The target is a cyanovirin-N domain-containing protein from the mushroom genus Psilocybe, and the sequence used may represent one domain of it.

Target sequence: MFTMSLKSSTFFLFSAFAIVSARVCNNKHIIETKPLTLGSGDVIQIQRFNCSSDTAPVAHPKGVVKRDTFELNLLAASQCTEPNCFCGVPCFLDACRAVTQPIQGAHCTQLAAQLSNTPGTITIPANEGLGFILQSCEYTVFGGSATQASQYCFNDMGSAATNLFNVCGTLQGDCKATQGGQTLFVDQISL

Its site combines a largely hydrophobic stretch from Val89 to Cys96, a helical patch around Asn166 and Val167, and a strand and turn from Lys176 to Thr183. A 63-residue minibinder was modelled against this surface, making contact through two helices.

Starting design: DERRELYRRDIPMLEEELPHLQEQLAEFLAAGGAVSPESIEALRRYIDSHRAYIREVEEKAAQ

Predicted structure:
């Protein structure tokens, strides 16, 4: 009930009310960054990351699928299969979050359009996320499964990004895609 | 089958999000015009889409 009053002009006013936004990635560790050109021609950056700073290196339990890198499959006929496929699953707003440096909106709309126009799938390693960056705007995909890779479609990520921008504008914000008891997050981030 | 059980598991997770969306809408409306009408309308449609999706999942679970 903490959010009823105010907020608008001071969306971040009380840290106690930032509970939803603080859960996405508190301590991002960038593992890999590389450039990518999607269909419309602007060069974007892709970052692979995880969110654990306190996790000791652990051997995975037997039978757990492990991946050391992310994968982009740009073939138009690419599909993913349950249970870790989130293609076609709507991503519904969780929250809009205040920022200290507003995003330049054109960077978000251009990035979302590039994602929307890219065929194929994104494979995210277990316990990791991927960030897609155009200048001041980043869209990350994170979550899904702690033990298996998750798959998402570029066009669904582009749709999620577009919807986040339409609602949250130049603020940050995230949405959730829920399937099979698991949740994948898409997050609009100011850089 | 197992897929119908997964749909049943998803329903309470989806339903739990509705109060958060309504809280966000209330915050936008309380902003006194600081939030654009387009953002408010986008959020209203988001909420409507969310309810419609819950019904779709309920139908799949009830197959």

All structures and effects on binding described here come from prediction, not from laboratory measurement. Each step was compared with the parent sequence, meaning the best design up to that point. Substitutions always refer to the binder.

The first step was H20N/E23R, both in helix 1. His20 had only grazed the target's Asp94, and Glu23 had no lasting contact. The pair ranked better and was carried forward. Asn20 likewise only brushed Asp94 and Arg23 found no steady partner, so the contacts explain little, and neither substitution can be credited alone.

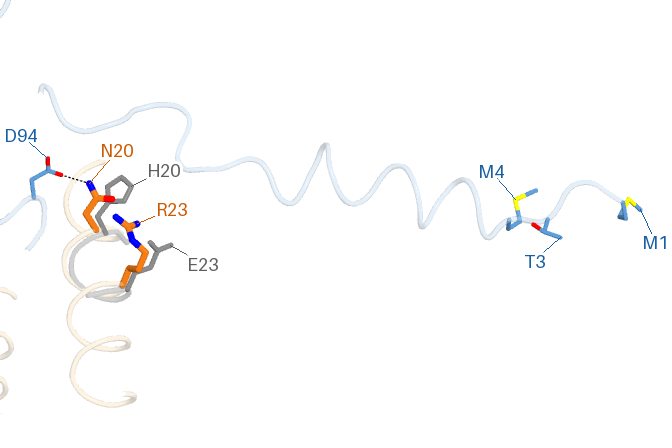
H20N/E23R with target Met1, Thr3, Met4 and Asp94; in the close-ups, old side chains are gray, new ones orange and target residues blue. The close-ups each come from a single predicted structure, whose polar contacts are dashed; the text counts only contacts that most of the models share.

Step 2 was Y46L in helix 2. Tyr46 had hydrogen-bonded to the target backbone at Cys91 and Leu93, and lay against both residues as well as Phe92, Asn163 and Val167. The modelled interaction became much stronger, and Leu46 joined the parent sequence. Leucine touched only Phe92 and Leu93, while the binder's Ser39 picked up contacts with target Asn166 and Val167. A smaller, nonpolar side chain may have let the helix settle more comfortably; a longer list of contacts need not mean a better fit.

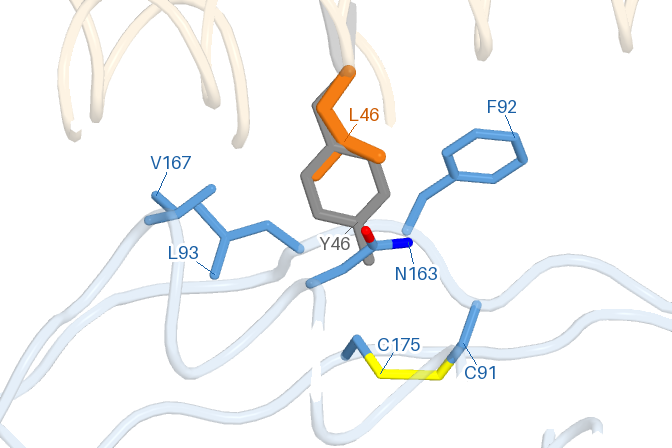
Y46L with target Cys91, Phe92, Leu93, Asn163 and Val167.

In step 3, M13G removed a helix 1 side chain that rested on target Thr178 and Gly181. Predicted binding was sharply reduced, and Met13 stayed. The variant could not be placed reliably on the target. Glycine offers no side chain for packing and also destabilizes helices, so either effect could have been responsible.

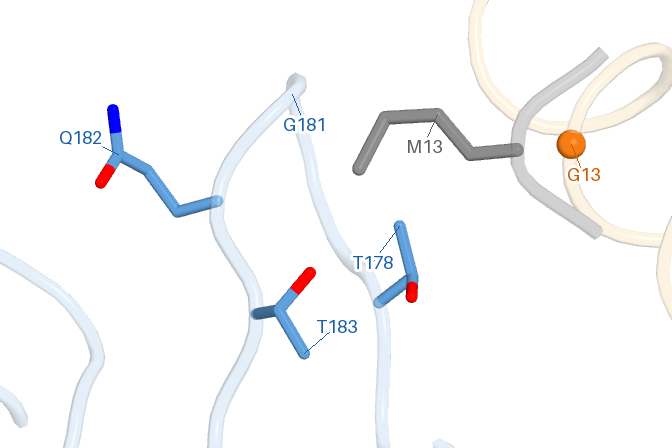
M13G with target Thr178, Gly181, Gln182 and Thr183.

Step 4 combined N20Y/L43F. In the current parent, Asn20 hydrogen-bonded to target Asp94, and Leu43 in helix 2 sat against Val167. The combination was predicted to be severely damaging and was discarded. No dependable binding arrangement emerged. Two bulky rings may have crowded the interface, although their separate effects are unknown.

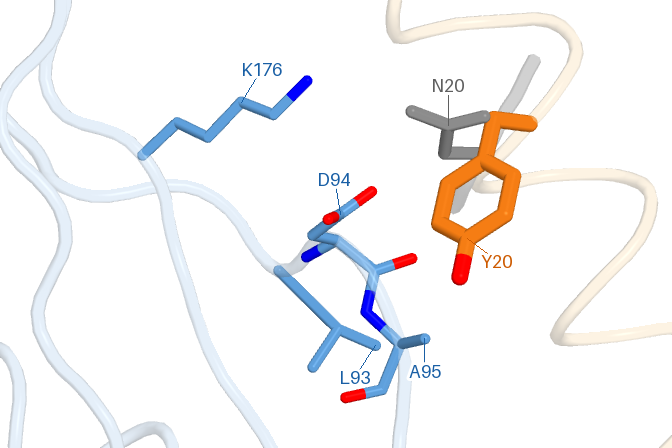
N20Y, with the variant laid onto the earlier design's pose, near target Leu93, Asp94, Ala95 and Lys176.

Step 5, L21M, changed a helix 1 residue in contact with target Leu93. This design was predicted to bind much more tightly and became the parent sequence. Met21 reached Phe92 as well as Leu93, and the binder's Met13 added a contact with target Gln182. Methionine's longer, unbranched chain probably adapted better to the hydrophobic patch.

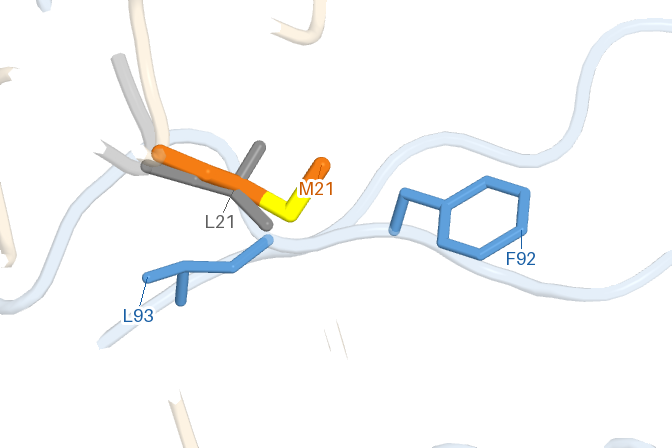
L21M with target Phe92 and Leu93.

Step 6 introduced R8K in helix 1, where Arg8 had no regular partner on the target. Predicted binding was essentially unchanged, and the parent was retained. Lys8 also stayed clear of the target, preserving a positive charge outside the interface.

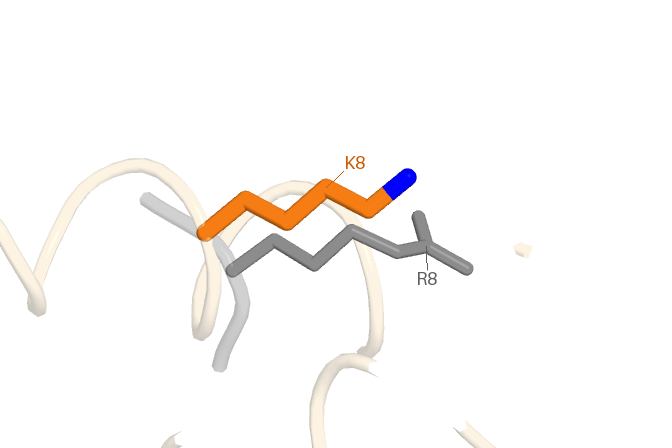
R8K, with no target residue close enough to be drawn.

Step 7 paired E17D/F28W in helix 1. Glu17 had leaned on target Lys176 and hydrogen-bonded to Thr178, while Phe28 covered Cys96 and Val167. The modelled interaction got much weaker, so the pair was dropped. Asp17 formed a salt bridge with Lys176, and Trp28 kept the same partners as phenylalanine. However, the binder's Met13, Asn20 and Gln24 lost contacts with target Gln182, Asp94 and Leu93, respectively, suggesting that the helix had shifted.

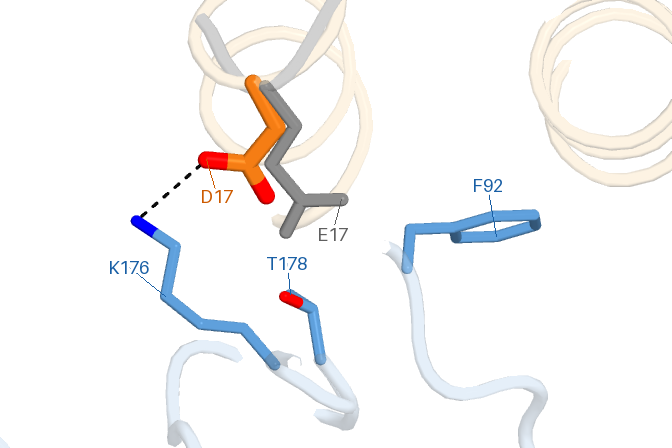
E17D with target Phe92, Lys176 and Thr178.

Step 8 applied E17D alone, shortening the glutamate that touched target Lys176 and Thr178. It was predicted to be tolerated, without displacing the parent. Asp17 gave up the Thr178 hydrogen bond but made a salt bridge to Lys176 and touched Phe92, apparently an even trade. This implicated F28W in the previous loss, alone or together with E17D, perhaps because tryptophan was too large.

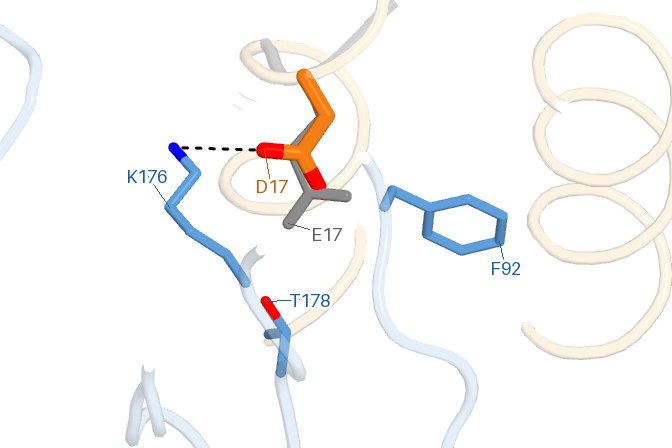
E17D on its own, with target Phe92, Lys176 and Thr178.

Step 9 was R8K/S39R. Arg8 lay outside the interface, whereas Ser39 in helix 2 hydrogen-bonded to the target backbone at Asn166 and Val167. The variant ranked about level with the parent and was not adopted. Lys8 remained unengaged. Arg39 kept the Val167 bond and lay along Val167 and Cys168, but the binder's Phe28 lost target Cys96 and its Ala42 lost Val167. Gains and losses may have cancelled.

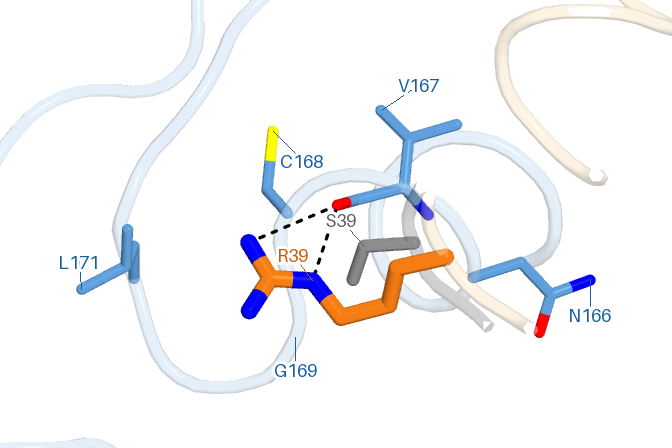
S39R with target Asn166, Val167 and Cys168.

In step 10, E2A/S39R replaced the same backbone-bonding serine along with Glu2, a helix 1 residue with no persistent target contact. Predicted binding held steady, and the parent stood. Ala2 found no partner, and Arg39 again engaged target Val167 and Cys168. Position 39 seemed to have room for a long, flexible side chain.

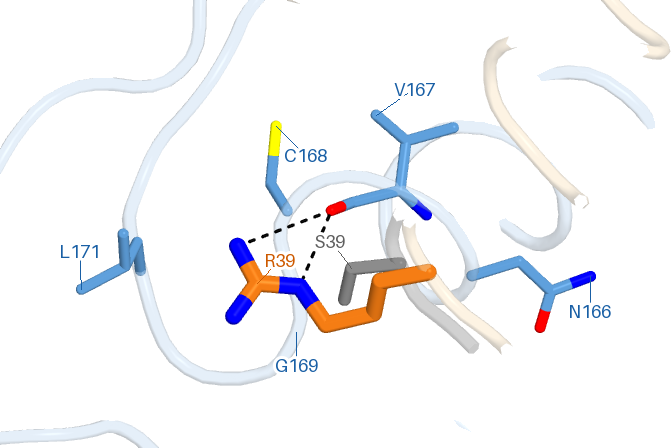
S39R from the E2A/S39R variant, with target Asn166, Val167 and Cys168.

Step 11, Y53L, replaced a helix 2 ring that lay against target Pro90 and Phe92. The design ranked far worse and was set aside. Its position on the target became uncertain. Flat aromatic rings pack well against proline and phenylalanine, and leucine probably could not supply that surface. The swap that had helped at position 46 thus did not transfer to this setting.

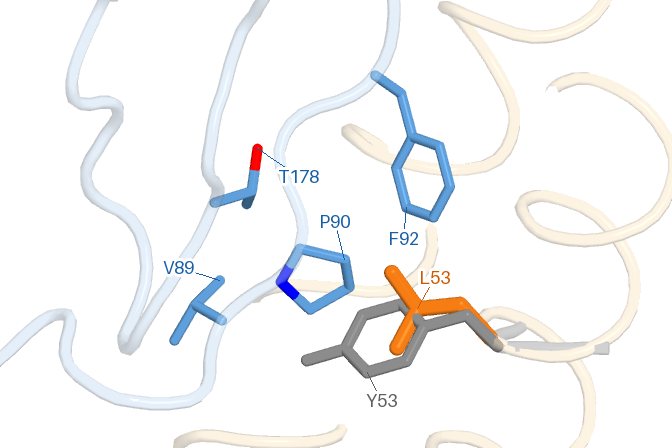
Y53L, with the variant laid onto the earlier design's pose, near target Val89, Pro90 and Phe92.

Step 12 made S39T/Y53I, altering the serine bonded to target Asn166 and Val167 and the tyrosine over Pro90 and Phe92. It was predicted to bind far more weakly, leaving the parent in place. Again, no reliable complex was obtained. Loss of the ring was the likelier cause given Y53L, though threonine was never tested separately.

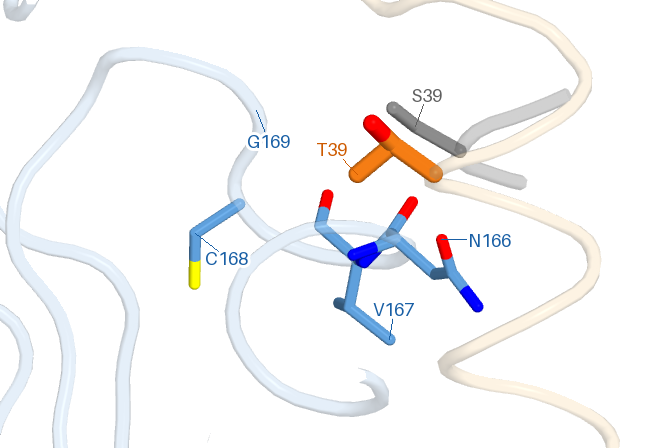
S39T, with the variant laid onto the earlier design's pose, near target Asn166, Val167 and Cys168.

Step 13 was L6I, at a helix 1 position touching target Gly180. The modelled interaction was neither stronger nor weaker, and Leu6 was kept. Ile6 made the same contact, so this edge of the site appeared indifferent to how the side chain branched.

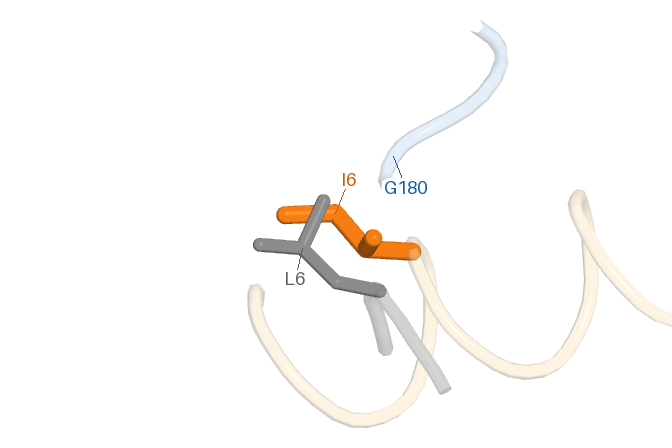
L6I with target Gly180.

Step 14 brought together E17D/S39R, replacing the glutamate at target Lys176 and Thr178 and the serine at Asn166 and Val167. Prediction showed no real change in binding, and the pair was not taken forward. Asp17 formed its salt bridge, and Arg39 bonded to the Val167 backbone and touched Cys168, while the binder's Ala42 lost contact with Val167. The new interactions seemingly just replaced the old.

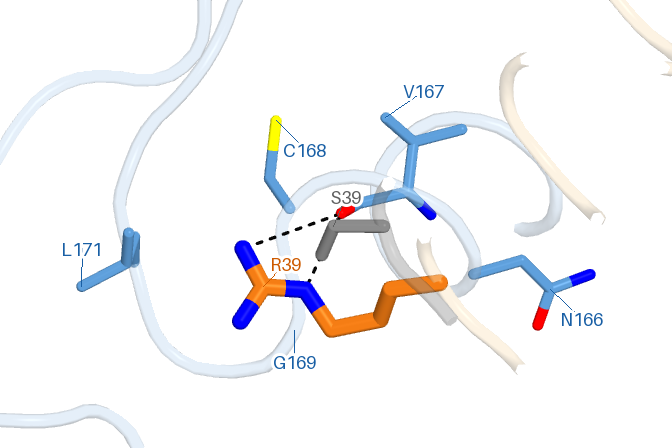
S39R from the E17D/S39R variant, with target Asn166, Val167 and Cys168.

Step 15, H50S, shrank a helix 2 residue resting on target Phe92. It was predicted to be tolerated but offered no advantage, so His50 remained. Ser50 still touched Phe92, which gained contacts with the binder's Leu14 and Glu17 and lost one with Leu46. Glu17 also lost its bond to target Thr178 and approached the like-charged Asp94, while Met13 lost target Gln182. Repacking around Phe92 may have compensated for the missing ring.

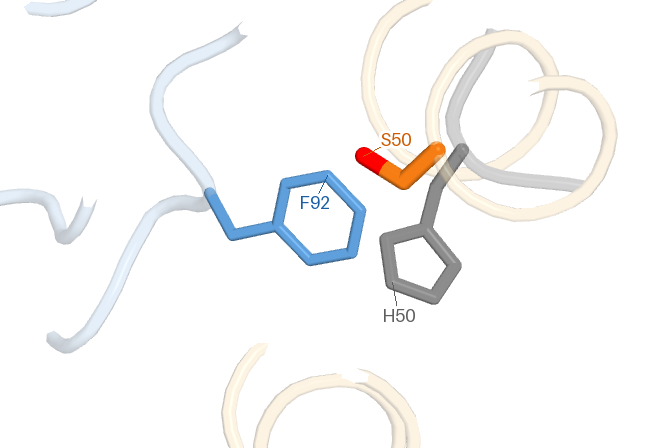
H50S with target Phe92.

The best design overall was the one from step 5, carrying H20N/L21M/E23R/Y46L. It ranked far better than the starting design, and its interface was predicted with confidence.

Final design: DERRELYRRDIPMLEEELPNMQRQLAEFLAAGGAVSPESIEALRRLIDSHRAYIREVEEKAAQ

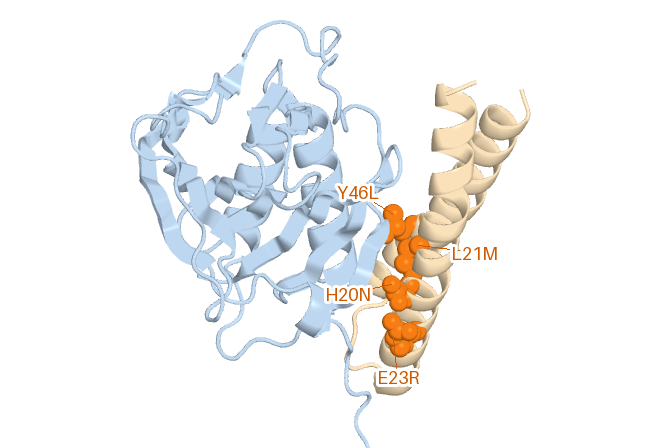
The whole final complex, with the target in pale blue, the binder in pale orange and side chains that differ from the start as orange spheres.

For this target, the predictions favor well-fitted hydrophobic packing around its Phe92 and Leu93: flexible methionine at binder position 21, leucine rather than tyrosine at 46, and an aromatic ring at 53 over Pro90 and Phe92. On either side, they favor keeping the binder's Met13 against the target's Thr178 to Gln182 turn, and Phe28 and Leu43 against Val167. Polar contacts complete the modelled interface, with binder Asn20 bonding to target Asp94, and binder Asp10 and Gln24 bonding to target backbone, though the latter two were never varied.

There appears to be latitude for either acidic residue at binder position 17, serine or arginine at 39, histidine or serine at 50, and leucine or isoleucine at 6. The predictions argue against glycine at 13, an aliphatic residue at 53, aromatic residues at 20 and 43 together, and probably tryptophan at 28.